Designing a nanobody against Thalassotalea DnaJ

This site on the molecular chaperone DnaJ from an unclassified Thalassotalea poses a problem of mixed chemistry. Hydrophobic side chains from a helix and neighbouring strands lie among charged and polar groups, so a binder must cover the former without denying the latter their hydrogen bonds. All structures and outcomes here were computed, and none was checked by experiment.

Target sequence, possibly a single domain: MNKYRLVLVTFSLFTALSANAKTSIGYDSVESALTALKSKQGAQFSQQGGWTIVAEQEDGDYVLWSFTPTEHDAHPAAVKRKIVEKDKQIHIEMTALCQASKSQCDALIEEFKLLNDKIRQSMSQQ

Starting nanobody: EVQLVESGGGVVQPGGSLRLSCVASRINFRTAFMAWYRQTPGNQRDWLATILPAGIPFYADSVKGRFTVSRDNAKNTVYLQMNSLRPEDTALYYCRDASSDYWGQGTLVTVSS

Structure prediction before any mutation:
């Protein structure tokens, strides 16, 4: 009988940890996000240009979700925008889950950056 | 060039209602971010409400529950329904196309006994 060596394969646990895949929008897929919103009280659904748009609130802040239509180059993607007023200025906290190619997802993000500017302009004191 | 024309202002008693309209021309209204503002003399223009192309409205806390913004894309028109009006709602009311930063000339609302 061999004496055992403790091989510490440790493990690493890689502890390293692993970032969890759903941290950016709070869900692990576009489909699970949409499913959750459909059951949430106070969520308001609408359609524009084939996009599914969901308005809700989190802690008194407006939250706007945008879900790609099937024909969109970045589909499937979900963009979450939390609109926060701080020091009488509008801040938009944007996160996204985009399950297409990197270039298609990057293009989607740039489109939303331009859209965010329009939202800030529409709500600014003058 | 863009034109925004507000109408529907007038004199009303406290507790009354008014409906403002803003007709837009020479803009792409279906993609426009439309907003209502009001101004009293010597002050900045206060944001009241915004309505997105998708018809989703946002309101300032001061008017939530009393004012309703809506749009009719076929008529290039945005509306502000104002209910339960108070003397402090007396102001010049402006429509804005925030996408191109154009403003109307304003319509006066006076809430007074």
């Amino acid at each position: 009988m061999n004496k055992y060596r403790l091989v510490l394969v440790t493990f690493s646990l890689f502890t390293a940890l692993s970032a969890n895949a759903k941290t950016s929008i709070g869900y692990d897929s576009v489909e699970s996000a949409l499913t959750a919103l459909k059951s949430k009280q106070g969520a308001q659904f609408s359609q524009q240009g084939g996009w599914t748009i969901v308005a809700e609130q989190e802690d008194g802040d407006y939250v706007l979700w945008s879900f790609t239509p099937t024909e969109h180059d970045a589909h499937p993607a979900a963009v979450k925008r939390k609109i926060v007023e701080k020091d009488k200025q509008i801040h938009i906290e944007m996160t996204a889950l985009c399950q297409a190619s990197k270039s298609q997802c990057d293009a989607l993000i740039e489109e939303f950056k331009l859209l965010n500017d329009k939202i800030r302009q529409s709500m600014s004191q003058q | 060039e863009v034109q925004l024309v507000e109408s529907g202002g007038g004199v009303v008693q406290p507790g009354g209602s008014l409906r403002l309209s803003c007709v837009a021309s020479r803009i792409n209204f279906r993609t426009a971010f439309m907003a209502w503002y009001r101004q009293t003399p010597g002050n900045q223009r206060d944001w009241l409400a915004t309505i997105l192309p998708a018809g989703i409205p946002f309101y300032a806390d001061s008017v939530k529950g009393r004012f309703t913004v809506s749009r009719d894309n076929a008529k290039n028109t945005v509306y502000l329904q104002m209910n339960s009006l108070r003397p402090e709602d007396t102001a010049l009311y402006y429509c804005r196309d925030a996408s191109s930063d154009y403003w109307g000339q304003g319509t006066l609302v006076t809430v007074s006994s």

Numbering runs sequentially along each chain and follows no antibody scheme. Every replacement was in the binder, and each design was compared with the baseline, the best design up to that point.

Design 1. Consider L52Q+F58N, which was predicted to weaken binding greatly. In CDR2, F58 had rested against target Y62, I83 and M123, while L52 grazed target L64 and I119. The variant could not be placed reliably. Two polar amides probably made poor partners for this greasy surface, though their effects could not be separated.

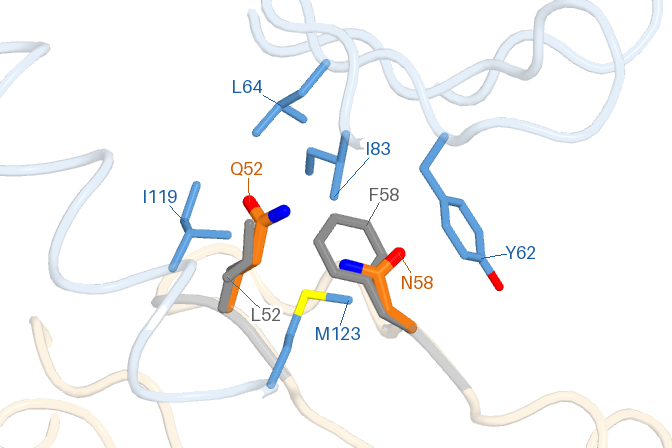
L52Q+F58N overlaid on the earlier pose near target Y62, I83, I119 and M123, with old side chains gray, new ones orange and target residues blue. Each close-up shows one of several predicted models, with close polar atoms joined by dashes; the text follows the consensus of the predictions, so the two can differ.

Design 2. Following A54L+S99Y, the complex showed poorer predicted binding. A54 in CDR2 had touched target Q48 and hydrogen-bonded to it through its backbone, and S99 in CDR3 had only brushed target K118. Both replacements added bulk, but with no dependable pose, neither could be singled out.

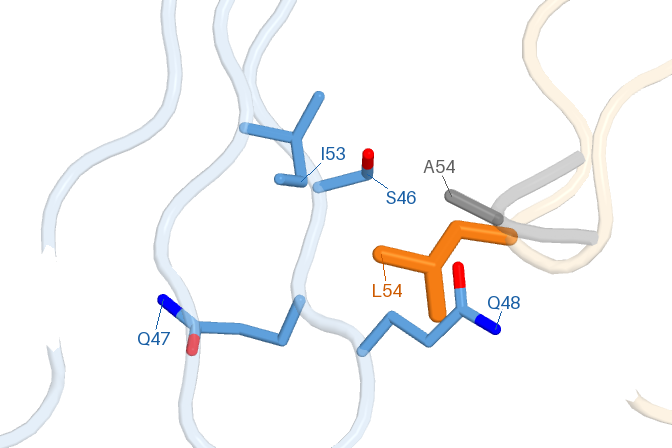
A54L overlaid on the earlier pose, beside target S46, Q48 and I53.

Design 3. P53V+S99F was classed as enhancing predicted affinity and became the baseline. In CDR2, V53 kept the proline's contact with target Q48 and added target I53 and L64. F99 reached target L114, L115 and K118 on the helix. The pose shifted, bringing binder F29 against target E111 and L115 and drawing framework Y37 away from target S124 and Q126. Wider hydrophobic coverage plausibly outweighed that loss, and either replacement may have been responsible.

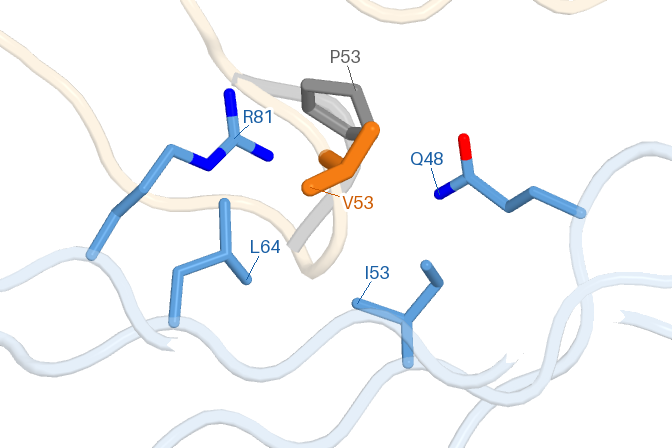
P53V with the old binder overlaid on the new pose, near target Q48, I53 and L64.

Design 4. Within the binder, I56M+F99Q sharply lowered predicted affinity. I56 in CDR2 had contacted target Y62 and L64, but methionine kept only Y62. Q99 met target I119 in place of L114, L115 and K118. The binder shifted, and its F29 and F33 both left target L115, suggesting that poorer coverage of the helix contributed.

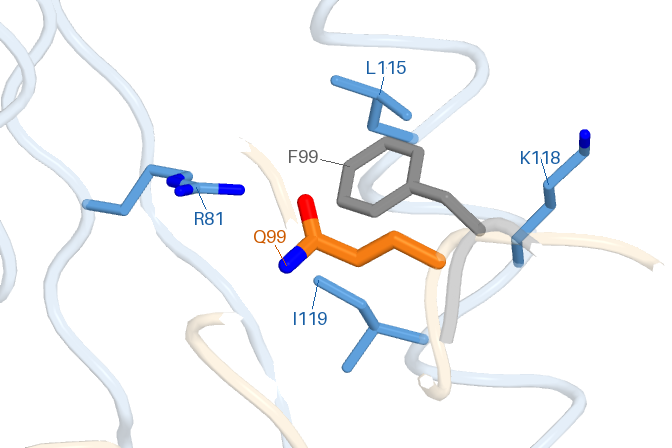
F99Q with the old binder overlaid on the new pose, near target L115, K118 and I119.

Design 5. For F58G+F99M, the predicted verdict was a much poorer binder. In the baseline, F58 lay against target I83, I90 and M123, and F99 covered the helix. No credible pose emerged for the variant. Glycine removed one ring outright and flexible methionine replaced the other, probably loosening both hydrophobic patches.

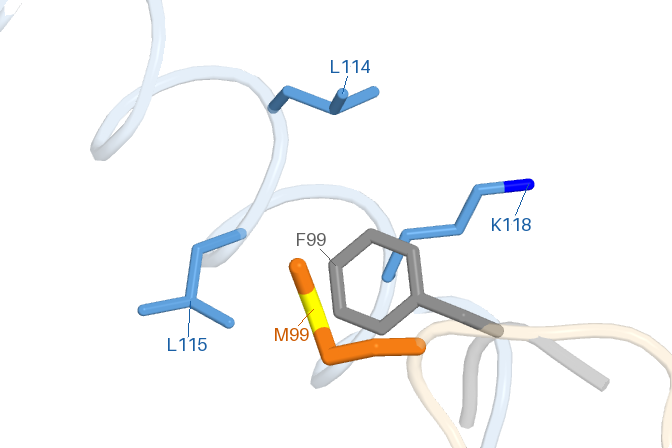
F99M overlaid on the earlier pose, beside target L114, L115 and K118.

Design 6. Take F29I+L52R, which was expected to worsen binding severely. F29 in CDR1 had contacted target E111, F112 and L115, and L52 had met target I119. The variant's placement was uncertain. Burying an arginine against isoleucine would be costly, although the loss of the ring at 29 may also have mattered.

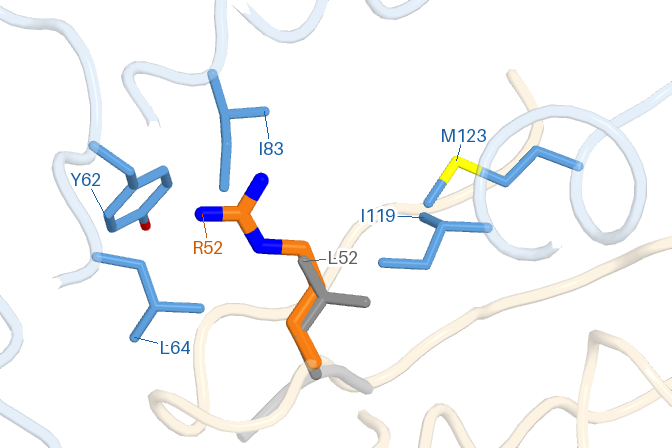
L52R overlaid on the earlier pose, among target L64, I83, I119 and M123.

Design 7. After F29Y+F58A, modelled binding fell steeply, and the pose was again unresolved. Tyrosine added only a hydroxyl to the ring beside target F112 and L115, whereas alanine removed the ring serving target I83, I90 and M123. The latter seemed the likelier cause, but it was not tested alone.

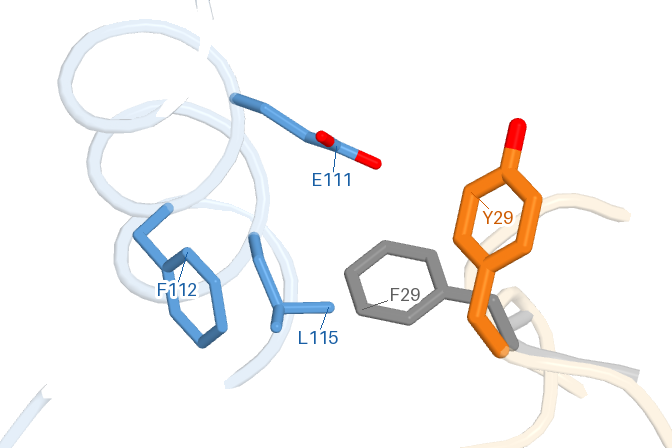
F29Y overlaid on the earlier pose, beside target E111, F112 and L115.

Design 8. I56E+F58N was classed as strongly reducing predicted affinity. These CDR2 neighbours had together covered target Y62, L64, I83, I90 and M123. No trustworthy complex was obtained, presumably because a carboxylate and an amide would have to shed water there with little in return.

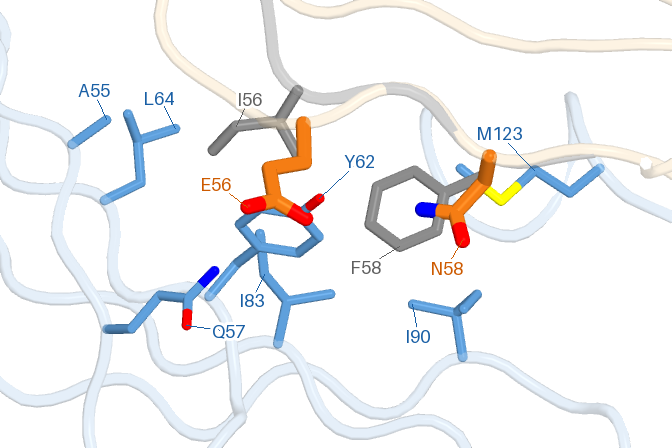
I56E+F58N overlaid on the earlier pose, near target Y62, L64, I83, I90 and M123.

Design 9. The F33L+I56L change greatly decreased the binder's predicted affinity. In CDR1, L33 kept target I119 but exchanged L115 for S122. L56 kept target Y62 but lost L64, which binder V53 also released. Both side chains remained hydrophobic, so the problem was probably shape.

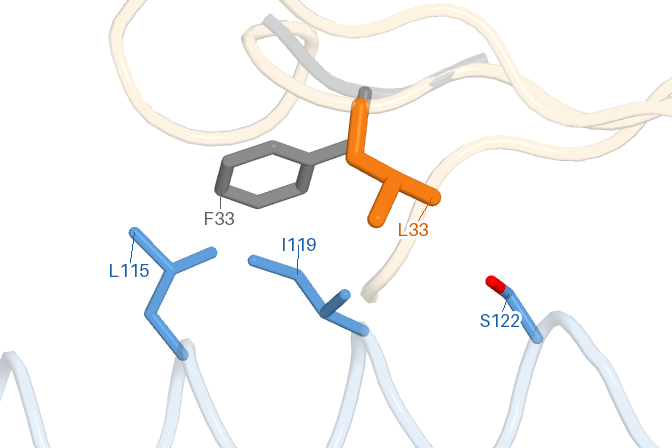
F33L beside target L115, I119 and S122.

Design 10. On A54L alone, the computed verdict was an impaired binder. Alanine had only skimmed the target strands, whereas leucine pressed against target S46, I53, V54 and A55. Framework contacts with the target's tail grew, but binder F29 lost target E111 and L115, and binder V53 lost target I53. The extra bulk apparently displaced more useful contacts.

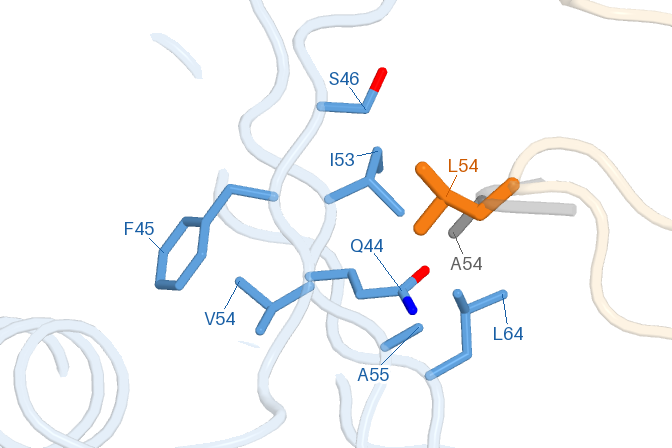
A54L beside target S46, I53, V54 and A55.

Design 11. Consider F33I, which was predicted to improve binding and was carried forward. Isoleucine kept the ring's contacts with target L115 and I119, while framework Y37, Q44 and R45 gained contacts at target Q125 and Q126. A compact, β-branched side chain may have let the binder settle against the tail without giving up the helix.

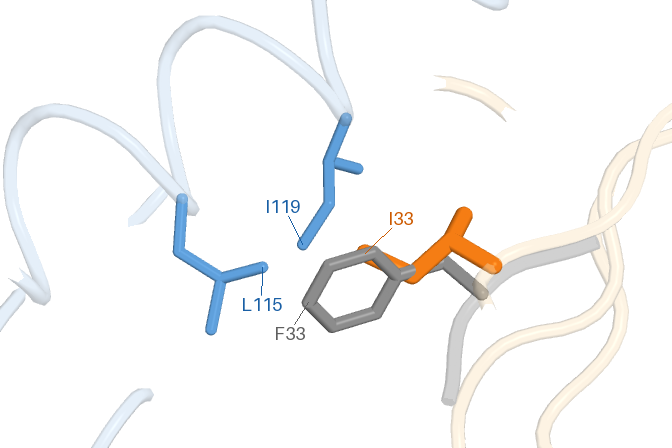
F33I beside target L115 and I119.

Design 12. With A54L+P57T, the complex showed weaker predicted binding. L54 again lay against target S46, I53, V54 and A55, and T57 in CDR2 gave up the proline's contact with target Y62. Binder W47 lost target S124, although binder D61 reached target K88. The leucine had already been unfavourable alone, so the threonine's share was unclear.

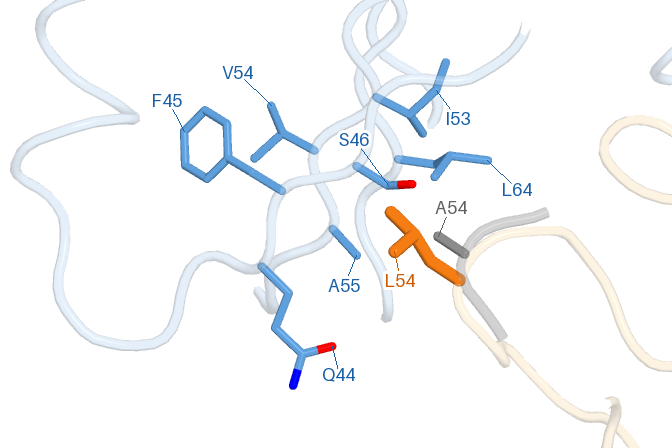
A54L near target S46, I53, V54 and A55.

Design 13. N28D+S100D counted as affinity-enhancing in the prediction and became the baseline. Neither position, in CDR1 and CDR3 respectively, touched the target consistently before or after. Elsewhere, binder I33 gained target K118 and binder A98 gained target S122. Altered charge or loop conformation may have helped, but direct contacts offered no explanation.

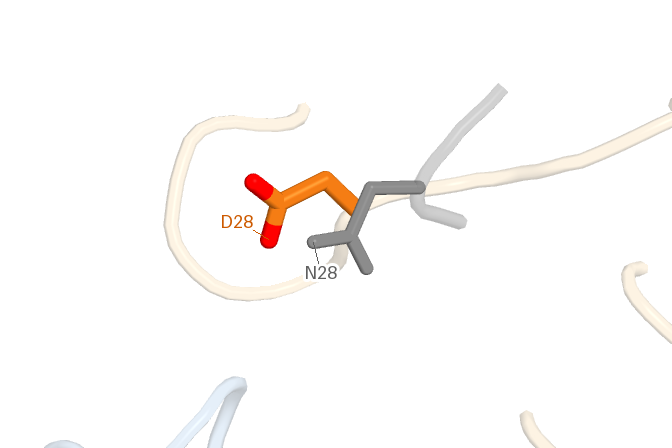
N28D, with no target residue close enough to be drawn.

Design 14. In the binder, F29W+L52V increased predicted affinity, and both replacements were kept. By now position 29 only grazed target Q48, as did the tryptophan, and V52 preserved the leucine's contact with target I119. Framework R71 gained a hydrogen bond to target Q48, while binder W47, T50 and A98 lost interactions at target S122 and M123. A subtle reseating may have been responsible, with neither replacement isolated.

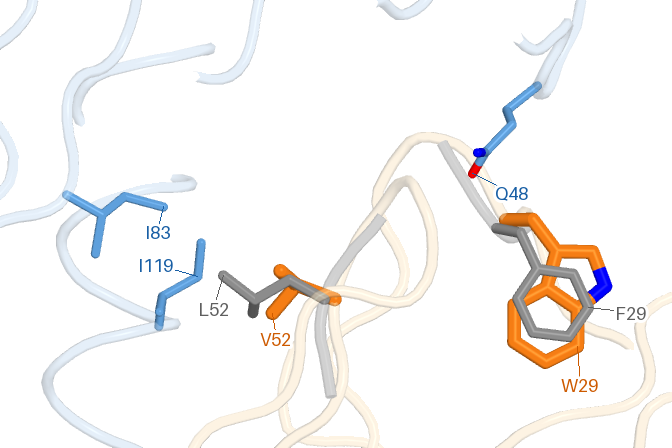
F29W+L52V near target Q48, I83 and I119.

Design 15. The predicted verdict on D28G+F99M was a weaker binder. G28 lost the aspartate's faint contact with target G49. M99 retained target L115 but lost both the contact and the backbone hydrogen bond with target K118, and binder R71 no longer bonded to target Q48. The ring probably spanned the helix better, though glycine may also have loosened CDR1.

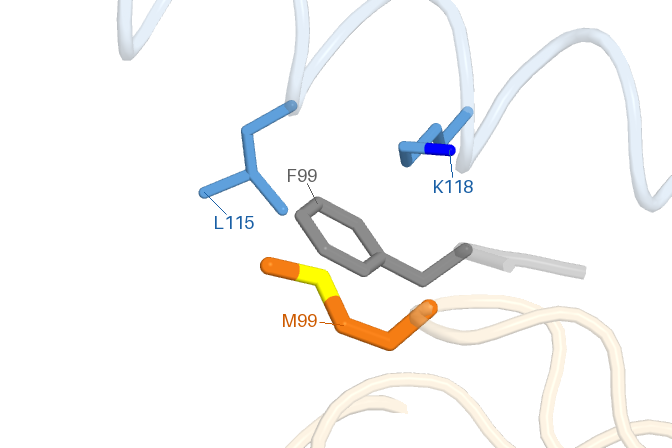
F99M beside target L115 and K118.

Design 16. Take R30I+P57D, which was expected to worsen binding. R30 in CDR1 had lain against target Q48 and W51 and formed a salt bridge with target E111. Isoleucine kept the first two and added target I53, but could not pair with the glutamate. D57 lost a marginal contact with target Y62. The salt bridges from binder D61 to target K88 and from binder K64 to target E85 also disappeared, so lost charge pairing was a plausible cause.

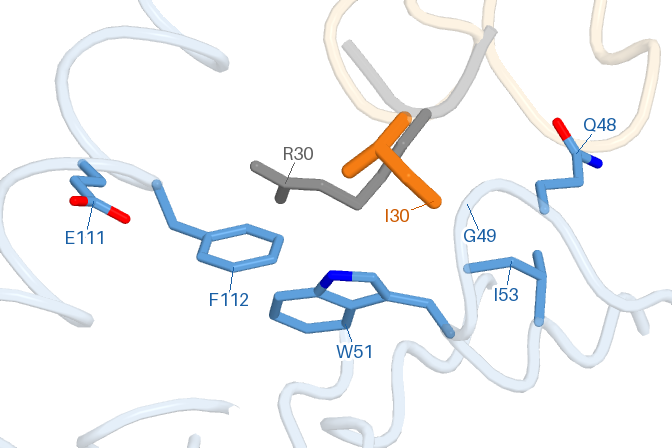
R30I near target Q48, W51, I53 and E111.

Design 17. Following R96N, predicted binding deteriorated sharply. R96 in CDR3 had hydrogen-bonded to target Q126, whereas the shorter asparagine made no lasting contact. Binder Y37 and W47 gained hydrogen bonds around the tail, but those from binder R71 to target Q48 and from the F99 backbone to target K118 were lost. The arginine's reach or charge apparently helped hold the wider interface in register.

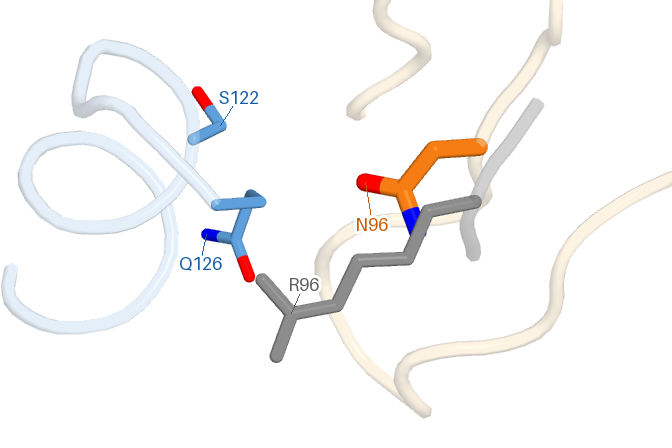
R96N near target S122 and Q126.

The best overall was design 14, carrying N28D+F29W+F33I+L52V+P53V+S99F+S100D. Its interface was modelled with confidence, and it was predicted to bind far better than the start.

Final nanobody: EVQLVESGGGVVQPGGSLRLSCVASRIDWRTAIMAWYRQTPGNQRDWLATIVVAGIPFYADSVKGRFTVSRDNAKNTVYLQMNSLRPEDTALYYCRDAFDDYWGQGTLVTVSS

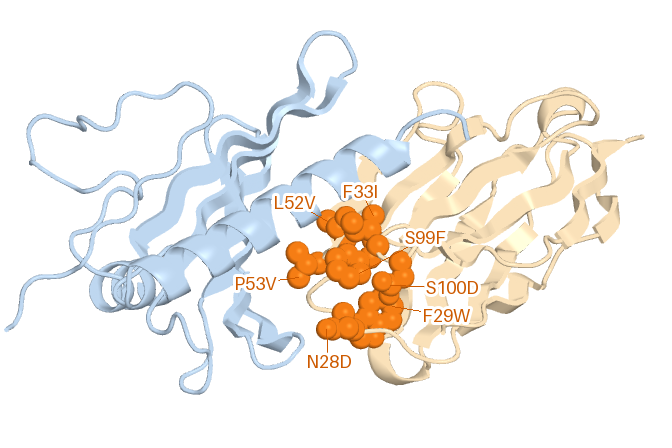
The whole final complex, with the target pale blue, the binder pale orange and side chains differing from the start as orange spheres.

For this target, the predictions favoured a well-fitted hydrophobic centre. On the helix, that meant isoleucine at binder position 33 against target L115 and I119, valine at 52 against target I119, and phenylalanine at 99 across target L115 and K118. On the strand side, it meant binder V53 and I56 around target L64, and binder F58 against target I83, I90 and M123. At the polar rim, the favoured design paired binder R30, D61 and K64 with target E111, K88 and E85, respectively. Binder R71 bonded to target Q48, and R96 joined the framework in holding the target's tail.

The predictions argued most directly against leucine at binder position 54 and asparagine at 96. Evidence from paired replacements also disfavoured polar or charged side chains at 52 and 56, and any loss of the rings at 58 and 99. Extra hydrophobic contact seemed useful only where it left the neighbouring interactions largely intact.